Biochemist: How does a binder grip a site where acidic side chains and histidines sit among greasy tryptophans, mostly on loops? That is the problem posed by this putative metal dependent hydrolase from Bacillota.

The target sequence is: MKALQQEADIWYLGHSGFAVQTTEHFLIFDYYNDKPITVTRGLDAGVIEPAELRDKQVVVFSSHHHADHFNRLILDWAEKLPHVRYVLSSDIRAAQGAANTTVVTPGKRLELDDVTVQTLESTDEGVAFAVETDGLSIYHAGDLNWWHWAGEPEKENAQMAAKYKREIDKLRGRHFDIAFVPVDPRLEKQYLWGLSYFMQTVGAEMVFPMHFWEDYNVFARLRQDQDAARFREPIQAITRRGQHFHYPRSAD

The starting minibinder, 86 residues long, is: MRLRGFSRLRLINLLKKMAEDKVSPARFAHRMAGEALASGYEPGSAEELRRTFAEMARELLESDEFKALPPETQEATRRVLERRMR

A model of the two together, with the target as the first chain:
Amino acid sequence: MKALQQEADIWYLGHSGFAVQTTEHFLIFDYYNDKPITVTRGLDAGVIEPAELRDKQVVVFSSHHHADHFNRLILDWAEKLPHVRYVLSSDIRAAQGAANTTVVTPGKRLELDDVTVQTLESTDEGVAFAVETDGLSIYHAGDLNWWHWAGEPEKENAQMAAKYKREIDKLRGRHFDIAFVPVDPRLEKQYLWGLSYFMQTVGAEMVFPMHFWEDYNVFARLRQDQDAARFREPIQAITRRGQHFHYPRSAD
Amino acid sequence: MRLRGFSRLRLINLLKKMAEDKVSPARFAHRMAGEALASGYEPGSAEELRRTFAEMARELLESDEFKALPPETQEATRRVLERRMR
Repeated sequence: MKALQQEADIWYLGHSGFAVQTTEHFLIFDYYNDKPITVTRGLDAGVIEPAELRDKQVVVFSSHHHADHFNRLILDWAEKLPHVRYVLSSDIRAAQGAANTTVVTPGKRLELDDVTVQTLESTDEGVAFAVETDGLSIYHAGDLNWWHWAGEPEKENAQMAAKYKREIDKLRGRHFDIAFVPVDPRLEKQYLWGLSYFMQTVGAEMVFPMHFWEDYNVFARLRQDQDAARFREPIQAITRRGQHFHYPRSAD
Repeated sequence: MRLRGFSRLRLINLLKKMAEDKVSPARFAHRMAGEALASGYEPGSAEELRRTFAEMARELLESDEFKALPPETQEATRRVLERRMR
């Protein structure tokens, strides 16, 4: 028996959007796409239906205001979900004065009852989230990534590298149960640099590549890439919106 | 392709904010891709999204509104978008 082992369920909601159900909480990160591919709605379609969450302690996180990470419709859920709480980056203007909302800036630490939240500064916009709740540690990078763009000025790419490493170094000595980390195939040969540095410096038991623009072939690349060999085992391959995963991972 | 929910005005407003806030052209291109994804496209593939981005970029770069921006902004933005369209 693993008396200290906690469990969670994870759903892919699209792009950088994820839901995590822990023992006492239901966490939603960077949810924007409320349009199901089929006529069916709900978690199996990668869509949040507030009615399904009425009996849950829901906490909704948005890393920044970009339309592929934030949809202001999430704020309407407060009318139907009496226990919902929002943790929204300060660049989201709709968050100012919104009910049940905590506005965050980089470098903050806060408590929402049994949910501890720490923020990091993004290399793009807004924050990354490190969350502790129900005996689990969960990381959602937002757009905090090593955005190395081949062909851009060498000085700009060097500043990006330094800024990314400086922020991730603040997590050194930590190890997450679940991490959501950008792996963007548009970065070409350097697509792994952000993930590789995160896994080398911090690490996670389960890691979910995100921000891959519906190019699910990125997971076949990761499976074959020798530069990913040292951290390939934790990587969870995503094949569709609404896919479900269980923490801890299966031993198979 | 003339996109549902997408408008040249939204992109010009983002570019103007870029100039005011010193947001880099690479960050604008990144944000433009996110706007394309979120605009209600019916995504078929990563290739379709890339083609859509390229069409959006061409329409922006050829627009009178873009050509009215400061020359330095035009050149920096064109360089980044043309690289990303490849």

Structural biologist: It has to reckon with both charge and shape. All structures and binding outcomes here are computed, not measured.

Biochemist: Would the binder edit R31Y leave binding unaffected?

Structural biologist: No, predicted binding drops sharply. R31, on helix 2, rests against the target's H66, and with tyrosine the binder has no reliable placement. Perhaps the large, rigid ring fits poorly.

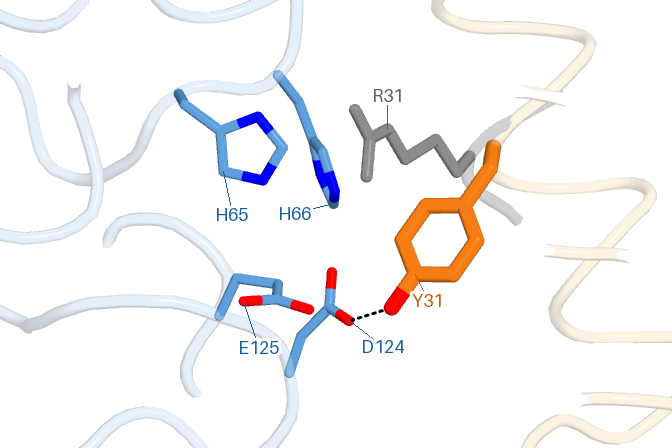
R31Y, with the old side chain gray, the new one orange, and target residues H65, H66, D124 and E125 blue. In every panel, a dashed line is a polar contact in that particular model; the text goes by what most predictions agree on, which may be fewer bonds.

Biochemist: How does A38R compare with the parent, our best design so far?

Structural biologist: It is predicted to bind far worse. A38, on helix 2, nestles against the target's Y32 and A67. No convincing complex emerges with arginine, which may be too long.

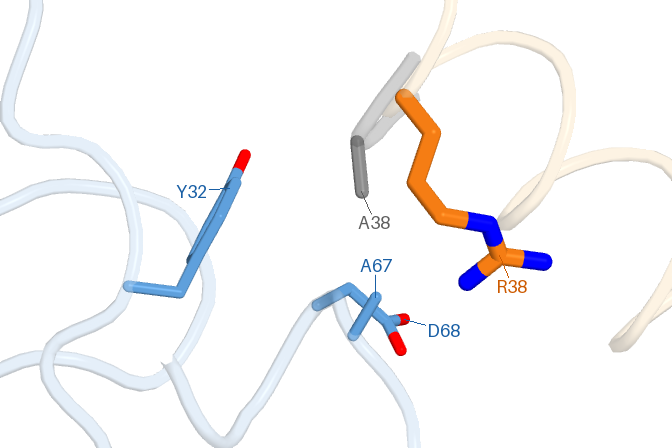
A38R beside target residues Y32, A67 and D68.

Biochemist: What is expected from A38L?

Structural biologist: Probably much weaker binding, again without a dependable pose. Leucine is uncharged, so bulk near the target's Y32 and A67 is the likelier problem in both mutants.

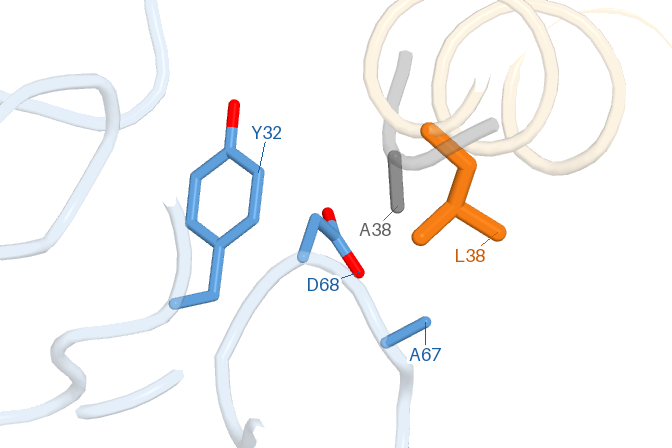
A38L beside target residues Y32, A67 and D68.

Biochemist: Is binding indifferent to H30A?

Structural biologist: No, it is predicted to fall steeply. H30, on helix 2, hydrogen-bonds to the target's D143 and R186 and leans on W147. Alanine presumably leaves that space empty, and the binder's placement becomes uncertain.

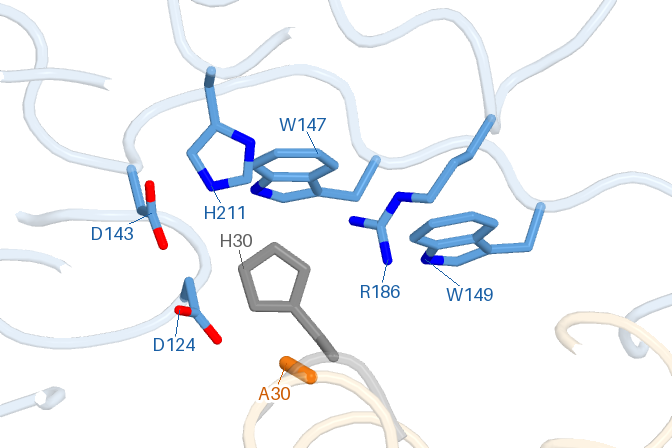
H30A laid onto the parent's pose, among target residues D143, W147, W149, R186 and H211.

Biochemist: How does E35G fare against the parent?

Structural biologist: Its modelled binding is far worse, with no trustworthy pose. E35, on helix 2, only grazes the target's A67, so contacts don't explain this. Glycine may loosen the helix.

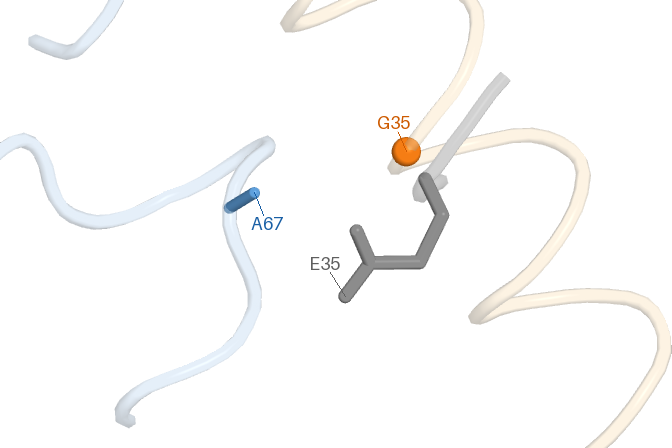
E35G near target residue A67.

Biochemist: What should H30M do?

Structural biologist: It is expected to improve binding, and becomes the parent. Methionine gives up the hydrogen bonds to the target's D143 and R186, keeps W147, and adds W149 and H211. Given the alanine result, I infer that filling this aromatic pocket matters more than those bonds.

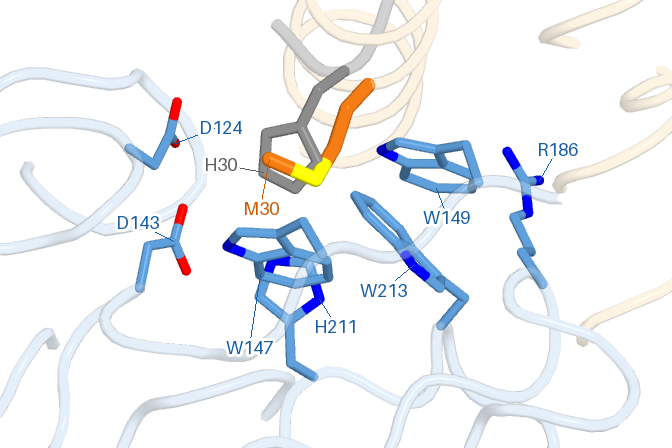
H30M among target residues D143, W147, W149, R186 and H211.

Biochemist: Would R83H leave binding as it is?

Structural biologist: No, the prediction is a large drop. R83, on helix 5, touches the target's A150 and forms a salt bridge with E188. Histidine, shorter and mostly neutral, holds no lasting contact, and binder A38 also loses touch with target Y32.

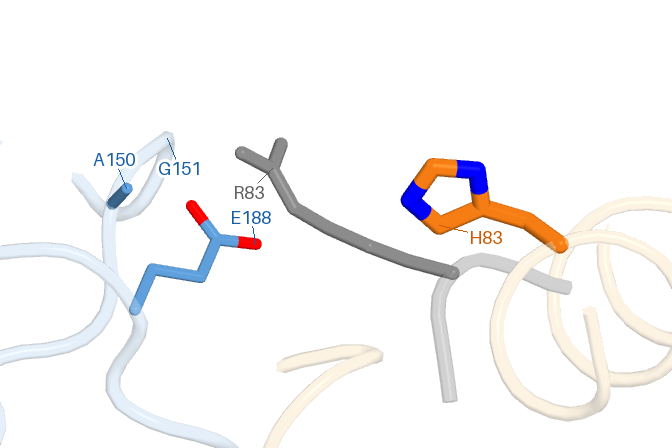
R83H near target residues A150, G151 and E188.

Biochemist: Where does F53L stand relative to the parent?

Structural biologist: Far below it in predicted binding, with no clear docking. F53, on helix 3, just brushes the target's R186, which explains little. Its ring may support the binder's own fold.

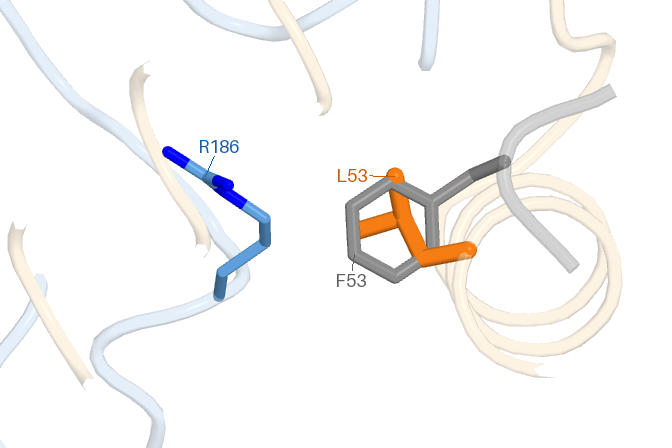
F53L near target residue R186.

Biochemist: What is the outlook for A26Q, L37V, A38I and R83H together?

Structural biologist: Greatly diminished binding is expected, and the pose is unresolved. In the parent, helix 2 sets A26 against the target's W149 and E152, L37 against its H15, Y32 and W213, and A38 against its Y32 and A67, while R83 pairs with target E188. Earlier mutants make R83H and A38I suspects, but the blame cannot be apportioned.

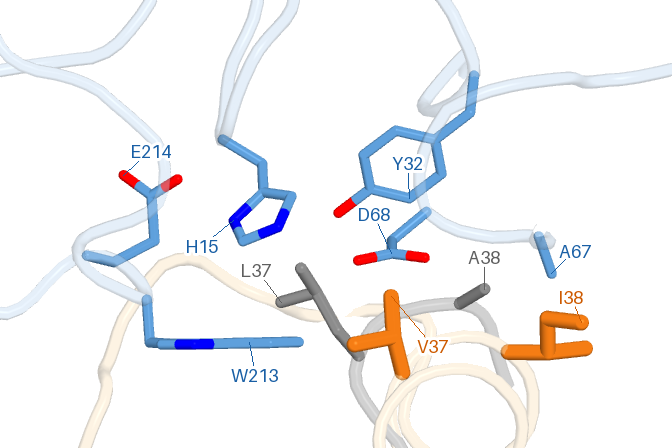
L37V and A38I among target residues H15, Y32, A67 and W213.

Biochemist: Would G34A make no difference?

Structural biologist: It would greatly weaken predicted binding, leaving no reliable complex. G34, on helix 2, skims the target's D68 and W213. The helix may lie too close there to admit even a methyl group.

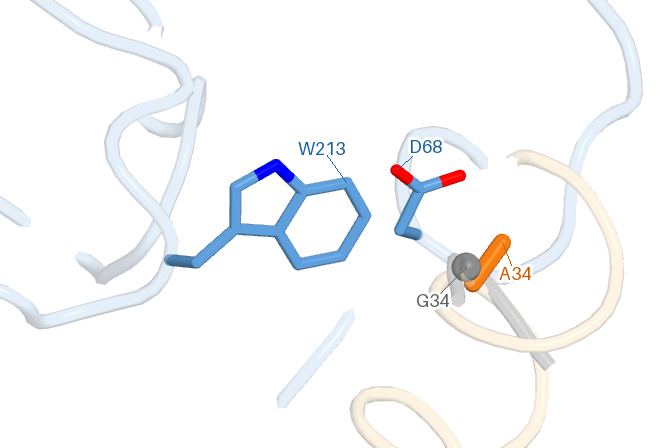
G34A beside target residues D68 and W213.

Biochemist: After R79V, how does the binder compare?

Structural biologist: It is computed to bind far worse. R79, on helix 5, hydrogen-bonds to the backbone of the target's G151 and forms a salt bridge with E152. Short, nonpolar valine can do neither and finds no steady partner.

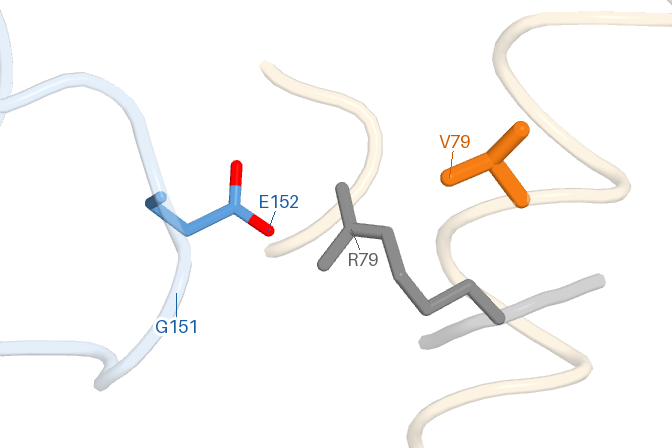
R79V near target residues G151 and E152.

Biochemist: What is the forecast for A46R?

Structural biologist: Better predicted binding, so it joins H30M in the parent. A46, on helix 3, already touches the target's D215. Arginine keeps that contact and adds a salt bridge, a plausible source of the gain. The binder's loop residue P43 also gains a backbone hydrogen bond to target N33 and contact with K35.

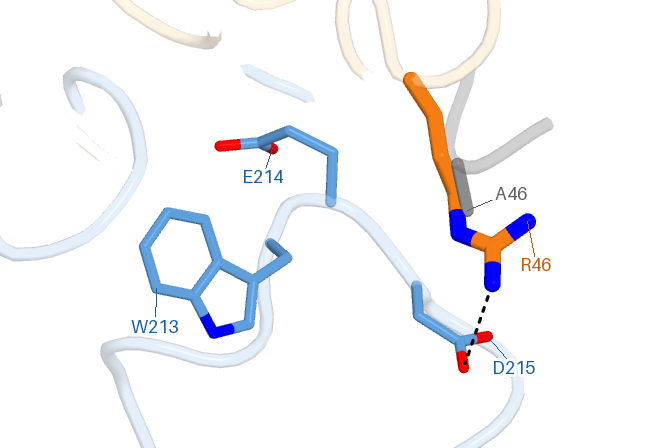
A46R beside target residues W213, E214 and D215.

Biochemist: Would combining S24P, G34A, R46A and R84M leave binding unchanged?

Structural biologist: No, modelled binding falls heavily, with no settled pose. In the parent, loop residue S24 grazes the target's E156, and R84, on helix 5, lies against target W149, close to the like-charged R186. R46A removes the bridge to target D215, and G34A is damaging alone, so S24P and R84M cannot be judged.

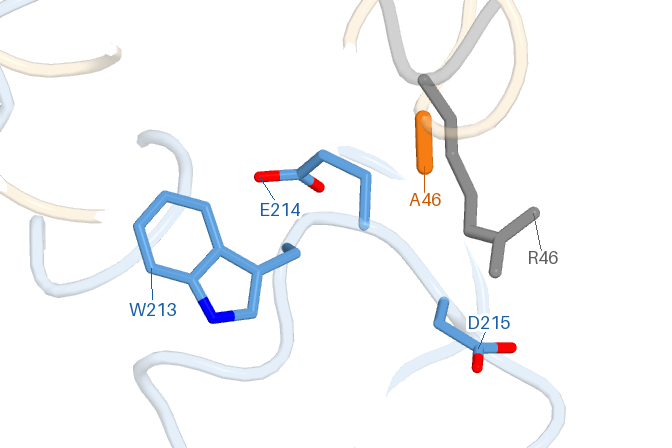
R46A laid onto the parent's pose, beside target residues W213, E214 and D215.

Biochemist: How does a mutant with E20R, R27M, R31H and A33E compare?

Structural biologist: It is predicted to bind better, and all four edits carry forward. On helix 2, M27 trades arginine's salt bridge and backbone hydrogen bond with target D124 for packing against D124, W147 and W149. H31 stays against target H66 but moves its hydrogen bond from H66 to D124. E33 keeps alanine's contact with target W213 and adds a salt bridge to R186.

On helix 1, position 20 has no steady contact before or after, though K17 now pairs with target E125. Covering tryptophans and matching charges may both help, but no edit is isolated.

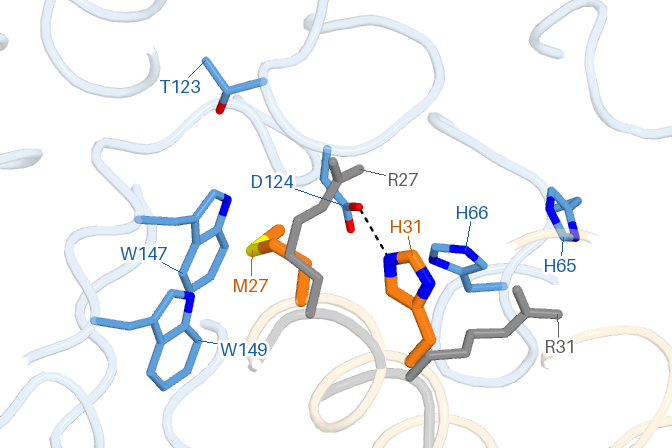
R27M and R31H among target residues H66, D124, W147 and W149.

Biochemist: What is expected of G34R?

Structural biologist: Probably a severe loss of binding, with no credible docking. Glycine lies lightly against the target's A67, D68 and W213. Despite the nearby acid, arginine fares as alanine does, suggesting a lack of room.

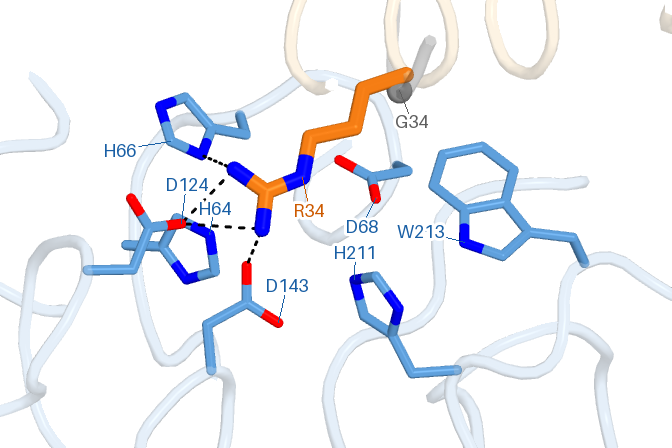
G34R among target residues H66, D68, D143, H211 and W213.

Biochemist: Is H31K neutral for binding?

Structural biologist: No, predicted binding is much weaker, so histidine stays. Lysine still touches the target's H66 and replaces the hydrogen bond to D124 with a salt bridge. Those contacts don't account for the loss.

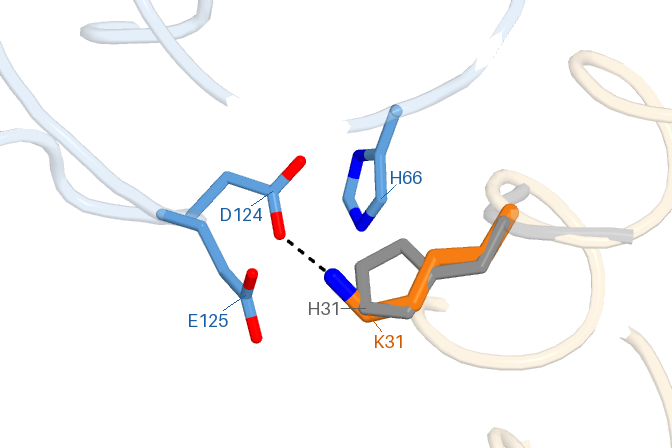
H31K beside target residues H66, D124 and E125.

Biochemist: Which design comes out best overall?

Structural biologist: The one carrying E20R, R27M, H30M, R31H, A33E and A46R, predicted to bind far better than the start.

Its sequence is: MRLRGFSRLRLINLLKKMARDKVSPAMFAMHMEGEALASGYEPGSREELRRTFAEMARELLESDEFKALPPETQEATRRVLERRMR

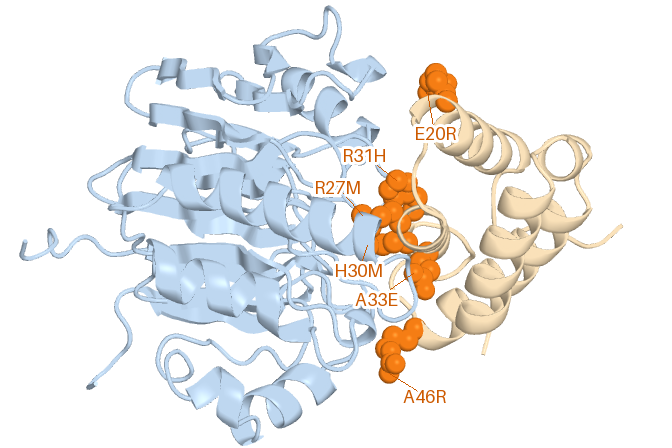
The whole final complex, with the target pale blue, the binder pale orange, and side chains that differ from the start as orange spheres.

Biochemist: So what does this target want from a binder?

Structural biologist: The predictions favor a close-fitting helix 2 with nonpolar side chains over the target's aromatics. Binder A26, M27 and M30 together cover target W147 and W149, while L37 meets target H15, Y32 and W213. The best design also sets H31 against target H66 and D124.

Around that core, they favor complementary charges: binder R46 with target D215, R83 with E188 and, on less direct evidence, E33 with R186 and K17 with E125. Binder R79, E35 and F53 also seem worth keeping, though none is a main contact in the final complex.

They disfavor enlarging the binder's G34 or A38, cutting position 30 down to alanine, and putting tyrosine or lysine at 31. Even here, a new salt bridge is no guarantee of better predicted binding.